The target is the DAC domain of the DNA integrity scanning protein DisA from Clostridium botulinum.

Target sequence: DKELMNILKIMAPGTPLREGLENILRAKTGGLLILGDSDQILKLVDGGFKINSEYSPSYVYELAKMDGSIVLSSDLKKILCANAQLIPDSSIPTFETGTRHRTADRVAKQTGAIVIAISQRRNIITVYKGGIKYVLRDS

Starting antibody Fv, with the heavy (H:) and light (L:) chains each numbered sequentially: VH: QVQLVQSGAEVKKPGASVKVSCKASGYTFTSYLMHWVRQAPGQGLEWMGYIYPGNGDTKYNEKFRGKATMTSDTSASTAYMELSSLRSDDTAVYYCARTSGRIIAMAYWGQGTTVTVSS VL: DIVMTQSPSTLSASVGDRVTITCKASQDINPNLAWYQQKPGKAPKLLISDASTLQSGVPSRFSGSGSGTEFTLTISSLQPDDFATYFCQQYNWFLSTFGQGTKLEIK

Predicted starting complex, target first:
Amino acid sequence: DKELMNILKIMAPGTPLREGLENILRAKTGGLLILGDSDQILKLVDGGFKINSEYSPSYVYELAKMDGSIVLSSDLKKILCANAQLIPDSSIPTFETGTRHRTADRVAKQTGAIVIAISQRRNIITVYKGGIKYVLRDS
Amino acid sequence: QVQLVQSGAEVKKPGASVKVSCKASGYTFTSYLMHWVRQAPGQGLEWMGYIYPGNGDTKYNEKFRGKATMTSDTSASTAYMELSSLRSDDTAVYYCARTSGRIIAMAYWGQGTTVTVSS
Amino acid sequence: DIVMTQSPSTLSASVGDRVTITCKASQDINPNLAWYQQKPGKAPKLLISDASTLQSGVPSRFSGSGSGTEFTLTISSLQPDDFATYFCQQYNWFLSTFGQGTKLEIK
């Protein structure tokens, strides 16, 4: 599937994005990241800190400590904001049980964006896109 | 409506310590960074660091690491900055400042606390 | 650490003049730059954030421009209230430094 292959390519081991996700996992802070800066995405973002700085695997790790979500630009080159709430339409169904993962699933369905939820308790990284759910293994 | 009210002026001897307070009102204290900035007499502004009261996370200007300690009391909506082992060149006005909305720029400033270190 | 170099240190001008103040960063910080105004005995006042975004309540004669490593504050027609010291600030990656300041004096 082209969609799944593109997701796997962006998050392949050794990529800057994957390195950042693994740093967050090792820090045991959890995380919620949305990849994209379309108007549909940005209108779901509430509050947070405006960042507008070049993406760095260690910088994203530092921002994840602040709870809330991290928004990356569509080209994945910039961190747009951190510590933001994502407010998806609550009527969108989800089978997820935790608040972070329910939000991620709904935002991904509503916008079509790639949304990443990191669970420190389960030591997993979960990727959502338009109803697709994919769990990345810790290396 | 955002207000940052700092503690009063302090006169200290070398070797002492001082703790400056910054009481915040008019916003959700735990949702914004609080910066500390100093200004020695006749000098420019010098960023010291910040605290995020939401989780207690701090970042320090390397010059002040070990010299300044930033804390907060969320139940009192108050940030603190403590200076240890004071020297005469620590004489300055110390400001707390909050970021502007989603921007890391400092839109709201306390009135400043003058700390004078003299023998 | 990112070093901010501000010029000139002192600028003499008359009411009505167009003045510019420059900040240079030791590396690319765009757009993470703010400008502040400070009058004696007062806390700084934020004028411009993100290099060019004018803050609410700040007169439109103030403008900011620049990108990469070089940024400019412009006052298009100087007013008596504008005589003050001006500082730039970079805030790339949450680490912050100020320029050394520019004192704008009446000629």

All structures and effects on binding are computed, not measured, and reflect how a structure prediction model judges the interface.

Candidate 1 carries H:p.Leu33Phe in CDR-H1, where the leucine rests against target Phe49. The mutation is predicted to be severely damaging, and the starting design remains the parent sequence. The model cannot place this variant reliably on the target, so its contacts are unknown. One possibility is that the space beside target Phe49 is too tight for a rigid aromatic ring.

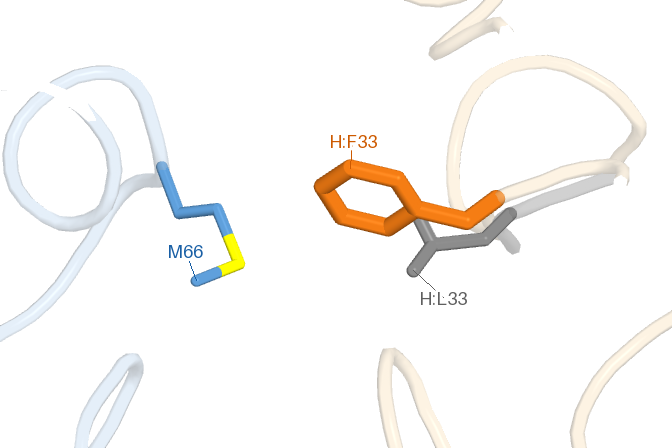
H:p.Leu33Phe is shown with target Met66, the old binder laid onto the new pose, with the old side chain gray, the new one orange and the target blue. Only one of the repeated predictions is pictured each time, with dashes for its possible hydrogen bonds; the text follows the consensus of the predictions, so the two can differ.

Candidate 2 introduces L:p.Phe94Trp in CDR-L3. The phenylalanine sits in a hydrophobic patch formed by target Phe49, Ile51, Leu63 and Met66. Predicted binding is greatly reduced, and the mutation is dropped. No dependable binding arrangement emerges. Tryptophan is also hydrophobic, so the larger size of its indole ring is the likelier problem.

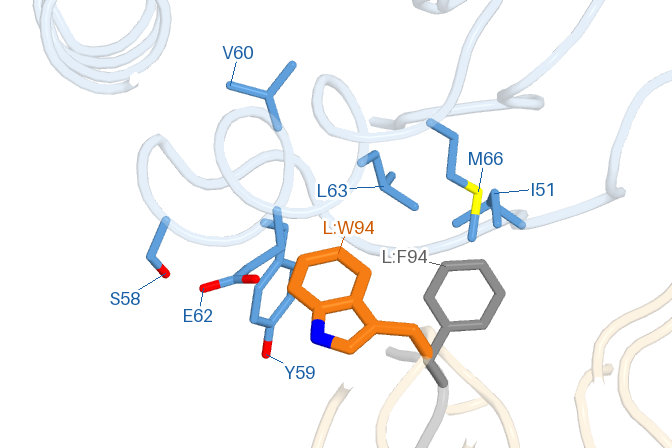
L:p.Phe94Trp is shown with target Ile51, Tyr59, Glu62, Leu63 and Met66.

Candidate 3 carries H:p.Arg102Tyr in CDR-H3. The arginine lies along target loop residues Gly47, Gly48 and Phe49, hydrogen bonds to the Gly47 backbone, and pairs its own backbone with that of target Lys50. The modelled interaction gets much weaker, so the parent sequence stands. The resulting pose is too uncertain to show whether the lost arginine contacts or the new ring is responsible.

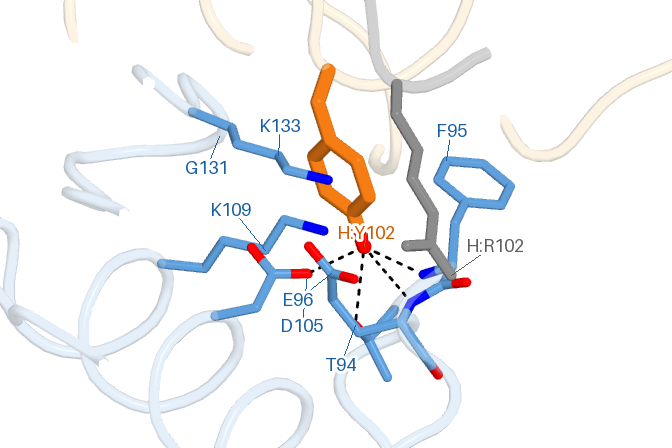
H:p.Arg102Tyr is shown with target Phe95, Glu96, Asp105 and Lys109, the old binder laid onto the new pose.

In candidate 4, L:p.Pro31Asp replaces a CDR-L1 proline that touches target Asn52. The mutation is predicted to be advantageous and enters the parent sequence. The aspartate forms a salt bridge with target Lys50 and a hydrogen bond with Asn52. Its neighbours gain hydrogen bonds too, L:Asn30 with target Lys78 and the Asn52 backbone, and L:Asn32 with target Lys50. A carboxylate probably suits this polar, lysine-bearing surface, and removing proline may also let the loop settle against it.

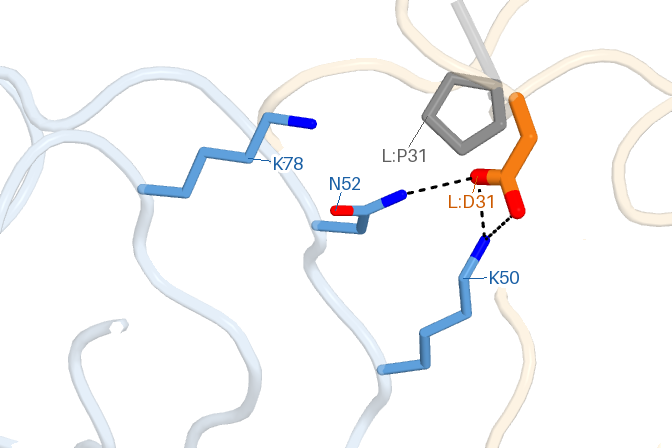
L:p.Pro31Asp appears with target Lys50, Asn52 and Lys78.

Candidate 5 adds H:p.Ile103Val, shortening a CDR-H3 side chain that leans on target Lys50. Predicted binding is slightly improved, and the valine is carried forward. It makes no persistent contact with the target, so the contacts do not explain the gain. The smaller residue may simply leave target Lys50 more room to meet its light-chain partners.

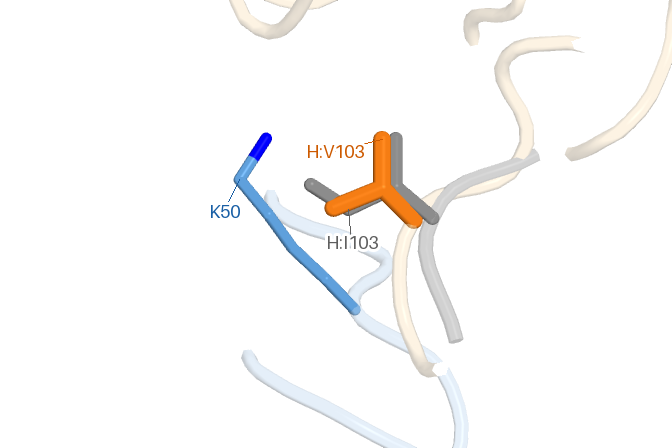
H:p.Ile103Val is drawn with target Lys50.

Candidate 6 carries H:p.Lys59Asn in CDR-H2, where the lysine forms a salt bridge with target Glu62. Predicted binding is essentially unchanged, and the parent sequence keeps lysine. The asparagine has no lasting target partner, and H:Leu33 and H:Tyr52 lose touch with target Phe49. Meanwhile H:Asp57 meets target Lys65, and L:Asn30 hydrogen bonds to target Glu54. The salt bridge seems to contribute little overall, as is common when water competes for both charges.

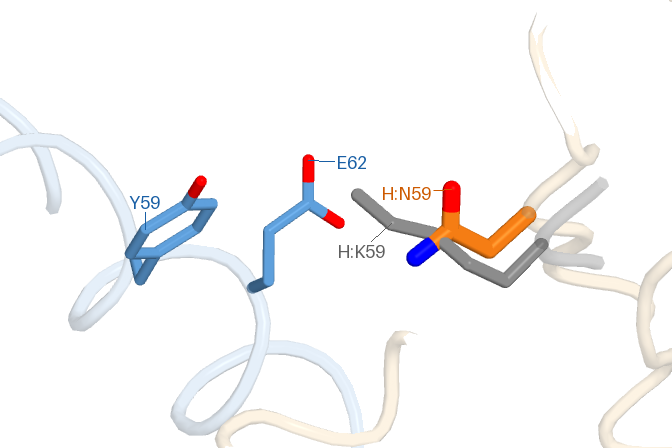
H:p.Lys59Asn is shown with target Tyr59 and Glu62.

Candidate 7 introduces H:p.Tyr52Leu at a CDR-H2 position whose ring lies against target Phe49 and Met66. The mutation is predicted to be tolerated without benefit and is not retained. Leucine reaches both of the same residues. H:Asn55 gains hydrogen bonds to target Asp67 and the Met66 backbone, and H:Arg102 pairs with target Asp46, while the H:Lys59 salt bridge and the contact of L:Leu95 with target Tyr59 disappear. An aliphatic side chain appears able to stand in for the ring.

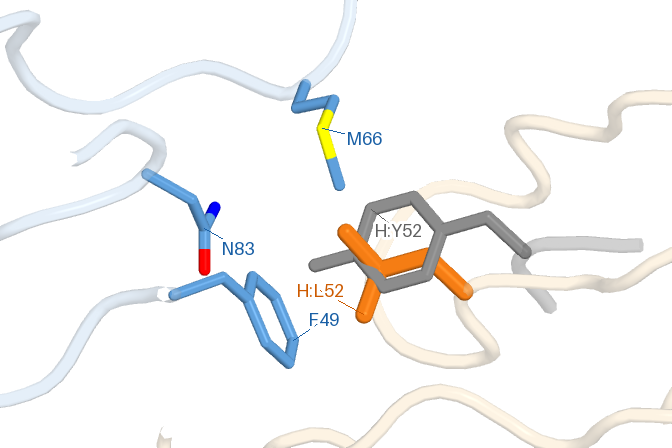
H:p.Tyr52Leu appears with target Phe49, Met66 and Asn83.

Candidate 8 carries L:p.Trp93Leu in CDR-L3. The tryptophan spreads over target Ser53 through Ser56, Tyr59, Leu63 and Ile79. Its backbone hydrogen bonds to target Ser53, and its side chain to the Glu54 backbone. The modelled interaction stays about as strong, and tryptophan remains. Leucine covers only target Ser53 and Tyr59, but its backbone hydrogen bonds to both. Several heavy-chain contacts shift, with H:Leu33 reaching target Met66, H:Tyr52 bonding to target Asn83, and H:Asp57 approaching the like-charged target Glu62. Gains and losses may balance in this background.

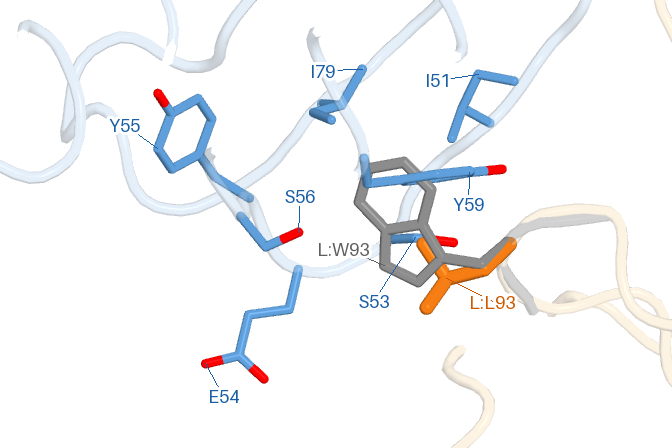
L:p.Trp93Leu is drawn with target Ser53 through Ser56, Tyr59 and Ile79.

Candidate 9, H:p.Tyr52Ile, again replaces the ring that contacts target Phe49 and Met66. It is expected neither to help nor to hurt, leaving the parent sequence as it is. Isoleucine touches only Met66 on the target, H:Leu33 parts from target Phe49, and the H:Lys59 salt bridge is lost. Together with the leucine result, this suggests that the position accepts hydrophobic side chains of several shapes.

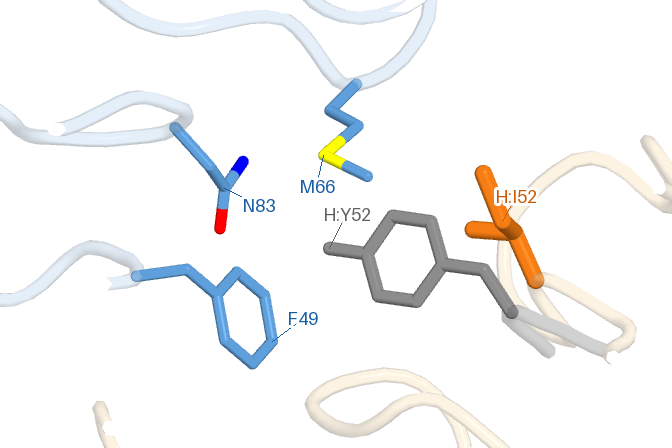
H:p.Tyr52Ile is shown with target Phe49, Met66 and Asn83.

In candidate 10, H:p.Asp57Asn neutralizes a CDR-H2 residue that only grazes target Lys65. The mutation is predicted to boost binding slightly and joins the parent sequence. The asparagine settles against target Lys65 and Met66, and H:Asn55 gains a hydrogen bond to target Asp67. Although a lysine is close by, the target also presents Glu62 and Asp67 here, so a neutral amide may approach more easily than a carboxylate.

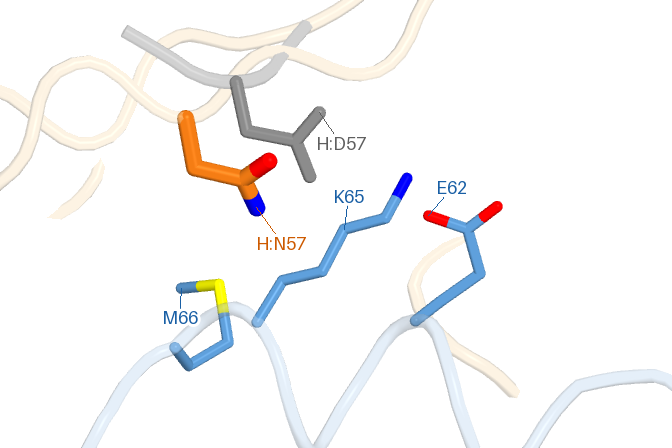
H:p.Asp57Asn appears with target Glu62, Lys65 and Met66.

Candidate 11 carries L:p.Phe94Leu, replacing the ring lodged among target Phe49, Ile51, Leu63 and Met66. The modelled interaction gets much stronger, and this candidate becomes the parent sequence. Leucine contacts only target Ile51 and Leu63. Elsewhere, H:Tyr52 hydrogen bonds to target Asn83, and H:Arg102 regains its hold on target Gly47 while leaving Phe49. The H:Lys59 salt bridge and the contact of L:Trp93 with target Tyr55 are lost. Predicted binding improves from tryptophan to phenylalanine to leucine, which suggests a cramped patch where a smaller hydrophobic residue lets the surrounding loops seat better.

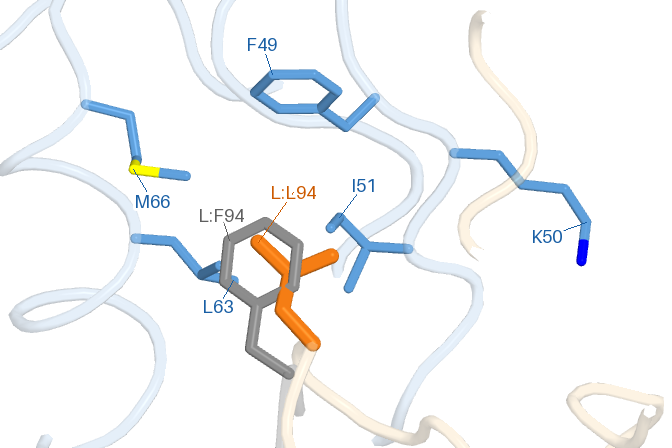
L:p.Phe94Leu is drawn with target Phe49, Ile51, Leu63 and Met66.

Candidate 12 introduces L:p.Asn30Tyr in CDR-L1. The asparagine touches target Asn52 and hydrogen bonds to its backbone and to target Lys78. Predicted binding is about the same, and the mutation is set aside. Tyrosine lies across target Asn52, Ser53, Glu54 and Lys78 without those hydrogen bonds. The heavy-chain bonds to target Asn83 and Gly47 also lapse. Broader surface contact plausibly makes up for the polar interactions given away.

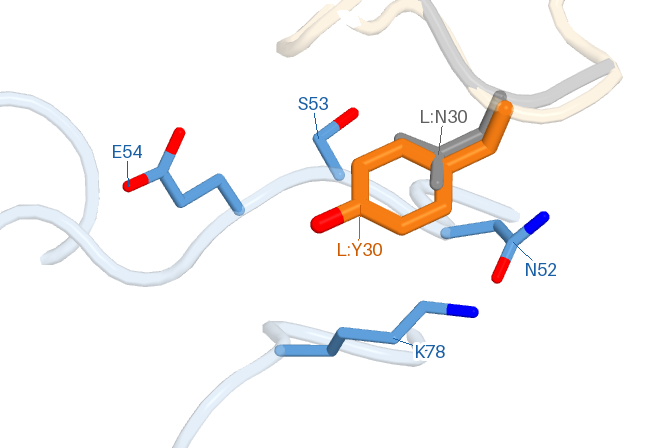
L:p.Asn30Tyr is shown with target Asn52, Ser53, Glu54 and Lys78.

Candidate 13 carries L:p.Trp93Val. In the current parent sequence, the tryptophan covers target Ser53, Glu54 and Tyr59, with hydrogen bonds to Ser53 and the Glu54 backbone. The mutation is expected to hurt slightly and is not kept. Valine touches target Tyr59 and Leu63 but makes neither bond. L:Asn32 also loses its bond to target Ser53, although the H:Lys59 salt bridge returns. The short side chain seems to preserve contact with the target helix while giving up the adjacent strand.

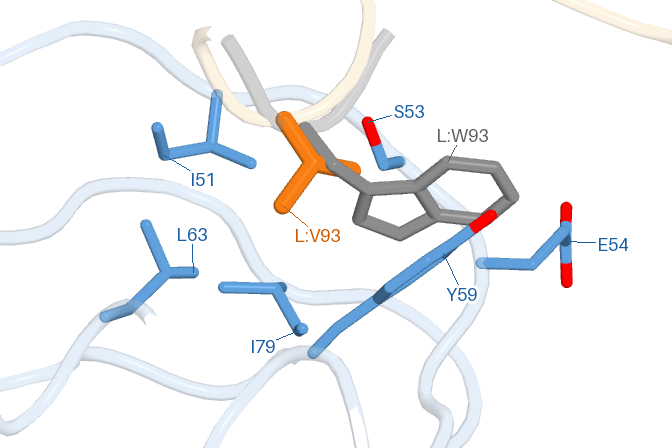
L:p.Trp93Val appears with target Ser53, Glu54, Tyr59 and Leu63.

Candidate 14 repeats L:p.Trp93Leu, lifting the indole from target Ser53, Glu54 and Tyr59 in a parent sequence that now includes H:Asn57 and L:Leu94. Here the mutation is predicted to diminish binding, and tryptophan stays. Leucine makes the same contacts with target Ser53 and Tyr59 as in candidate 8. H:Lys59 gains target Tyr59 and Glu62, but H:Tyr52 loses its bond to target Asn83. The large indole may matter more once its neighbour at light-chain position 94 is small, so tolerance in one background need not carry over to another.

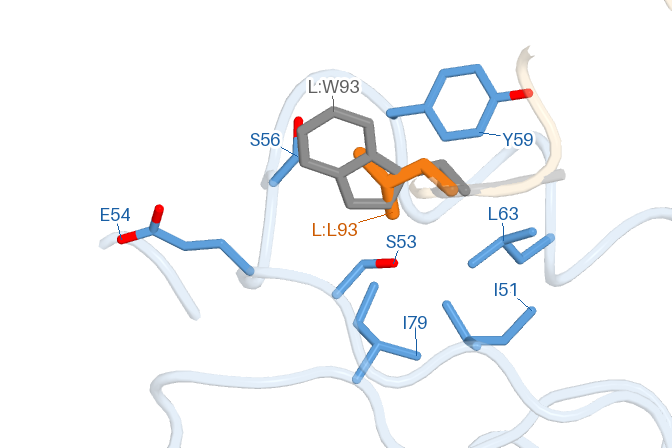
L:p.Trp93Leu is drawn with target Ser53, Glu54, Tyr59 and Ile79.

Candidate 15 applies H:p.Arg102Tyr to the current parent sequence, where arginine lies on target Gly47 and Gly48 and bonds to the Gly47 and Lys50 backbones. This time the mutation is predicted to be tolerated, though it brings no gain and is not adopted. Tyrosine keeps the backbone pairing with target Lys50 and rests against Gly48, Phe49, Lys50 and Cys81. The contrast with candidate 3 suggests that the mutations accumulated since then steady the complex enough to accommodate the ring, but none can be credited alone.

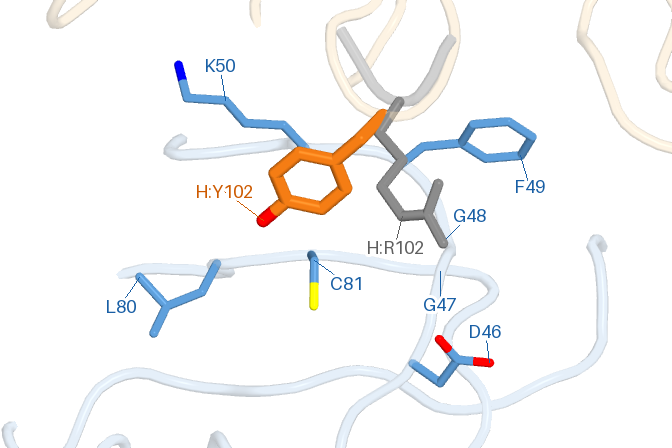
H:p.Arg102Tyr is shown with target Gly47 through Lys50 and Cys81.

In candidate 16, L:p.Trp93Thr puts a small polar residue in place of the indole that spans target Ser53, Glu54 and Tyr59. Predicted binding is sharply reduced, and the parent sequence is retained. Threonine touches only target Tyr59. Despite some new contacts elsewhere, the losses spread: H:Ile104 leaves target Phe49, L:Leu94 leaves target Ile51, and L:Asn32 no longer bonds to target Ser53. Valine has a similar shape and a much smaller predicted cost, which points to a need for nonpolar surface at this position.

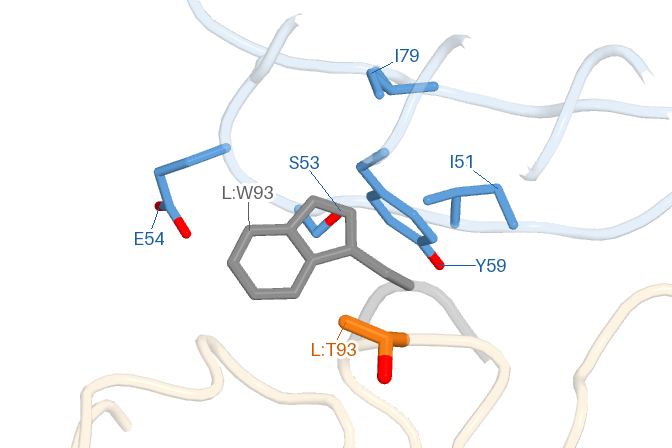
L:p.Trp93Thr appears with target Ile51, Ser53, Glu54 and Tyr59.

Candidate 17, H:p.Arg102Asp, shortens the side chain that runs along target Gly47 and Gly48 and reverses its charge. The mutation is predicted to be damaging, so arginine remains. Aspartate keeps only the backbone pairing with target Lys50. H:Tyr52 loses its bond to target Asn83, and L:Asn32 loses those to target Lys50 and Ser53. Since neutral tyrosine is tolerated in this background, the likely cause is lost coverage of the loop, perhaps with repulsion from target Asp46, more than the missing positive charge.

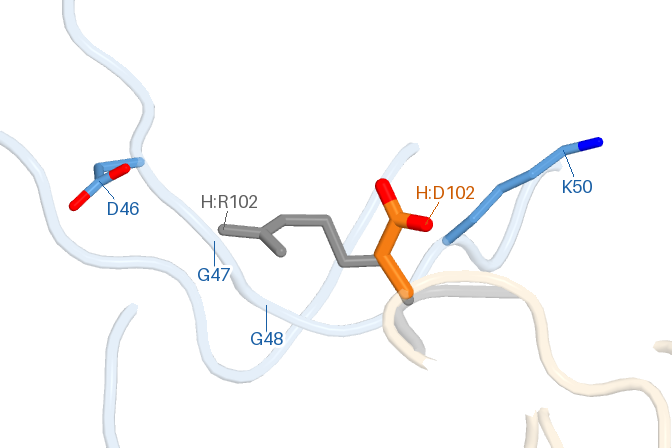
H:p.Arg102Asp is drawn with target Asp46, Gly47, Gly48 and Lys50.

The best design overall is candidate 11, which combines H:p.Asp57Asn + H:p.Ile103Val + L:p.Pro31Asp + L:p.Phe94Leu. Its predicted binding is far better than that of the starting design, and its interface is modelled with confidence.

Final sequence: VH: QVQLVQSGAEVKKPGASVKVSCKASGYTFTSYLMHWVRQAPGQGLEWMGYIYPGNGNTKYNEKFRGKATMTSDTSASTAYMELSSLRSDDTAVYYCARTSGRVIAMAYWGQGTTVTVSS VL: DIVMTQSPSTLSASVGDRVTITCKASQDINDNLAWYQQKPGKAPKLLISDASTLQSGVPSRFSGSGSGTEFTLTISSLQPDDFATYFCQQYNWLLSTFGQGTKLEIK

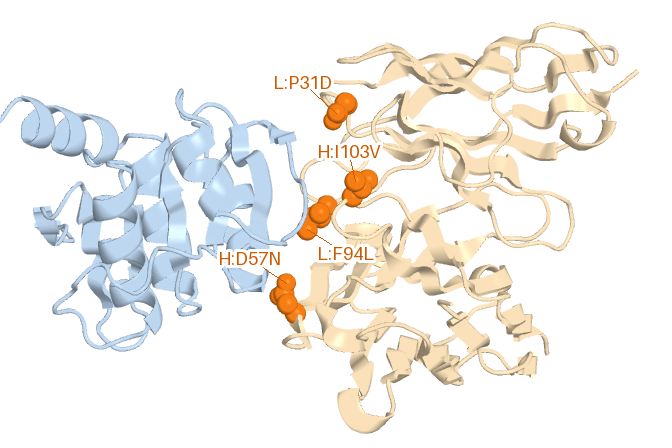
The whole final complex is shown with the target pale blue, the binder pale orange and the side chains that differ from the start as orange spheres.

For this target, the predictions favor a binder that covers the hydrophobic surface of target Phe49, Ile51, Tyr59, Leu63 and Met66 without crowding it. CDR-L3 does best with a large aromatic residue next to a compact aliphatic one: L:Trp93 over target Ser53, Glu54 and Tyr59, and L:Leu94 against target Ile51 and Leu63. H:Leu33, H:Tyr50, H:Tyr52 and H:Ile104 cover the area around target Phe49 and Met66, with leucine or isoleucine also accepted in place of H:Tyr52.

Around that core, the predictions favor acidic partners for target Lys50, supplied by L:Asp31 and L:Asp50, and hydrogen bonds from L:Asn30 and L:Asn32 to the target strand at Asn52 and Ser53. They also favor a long side chain such as H:Arg102 along the target's Gly47 to Lys50 loop, with slight preferences for the smaller H:Val103 and the neutral H:Asn57. The salt bridge to target Glu62 appears dispensable. The choices they disfavor are aromatic bulk at heavy-chain position 33 or light-chain position 94, a short acidic residue at heavy-chain position 102, and a smaller residue, especially a polar one, in place of L:Trp93 when its neighbour is L:Leu94.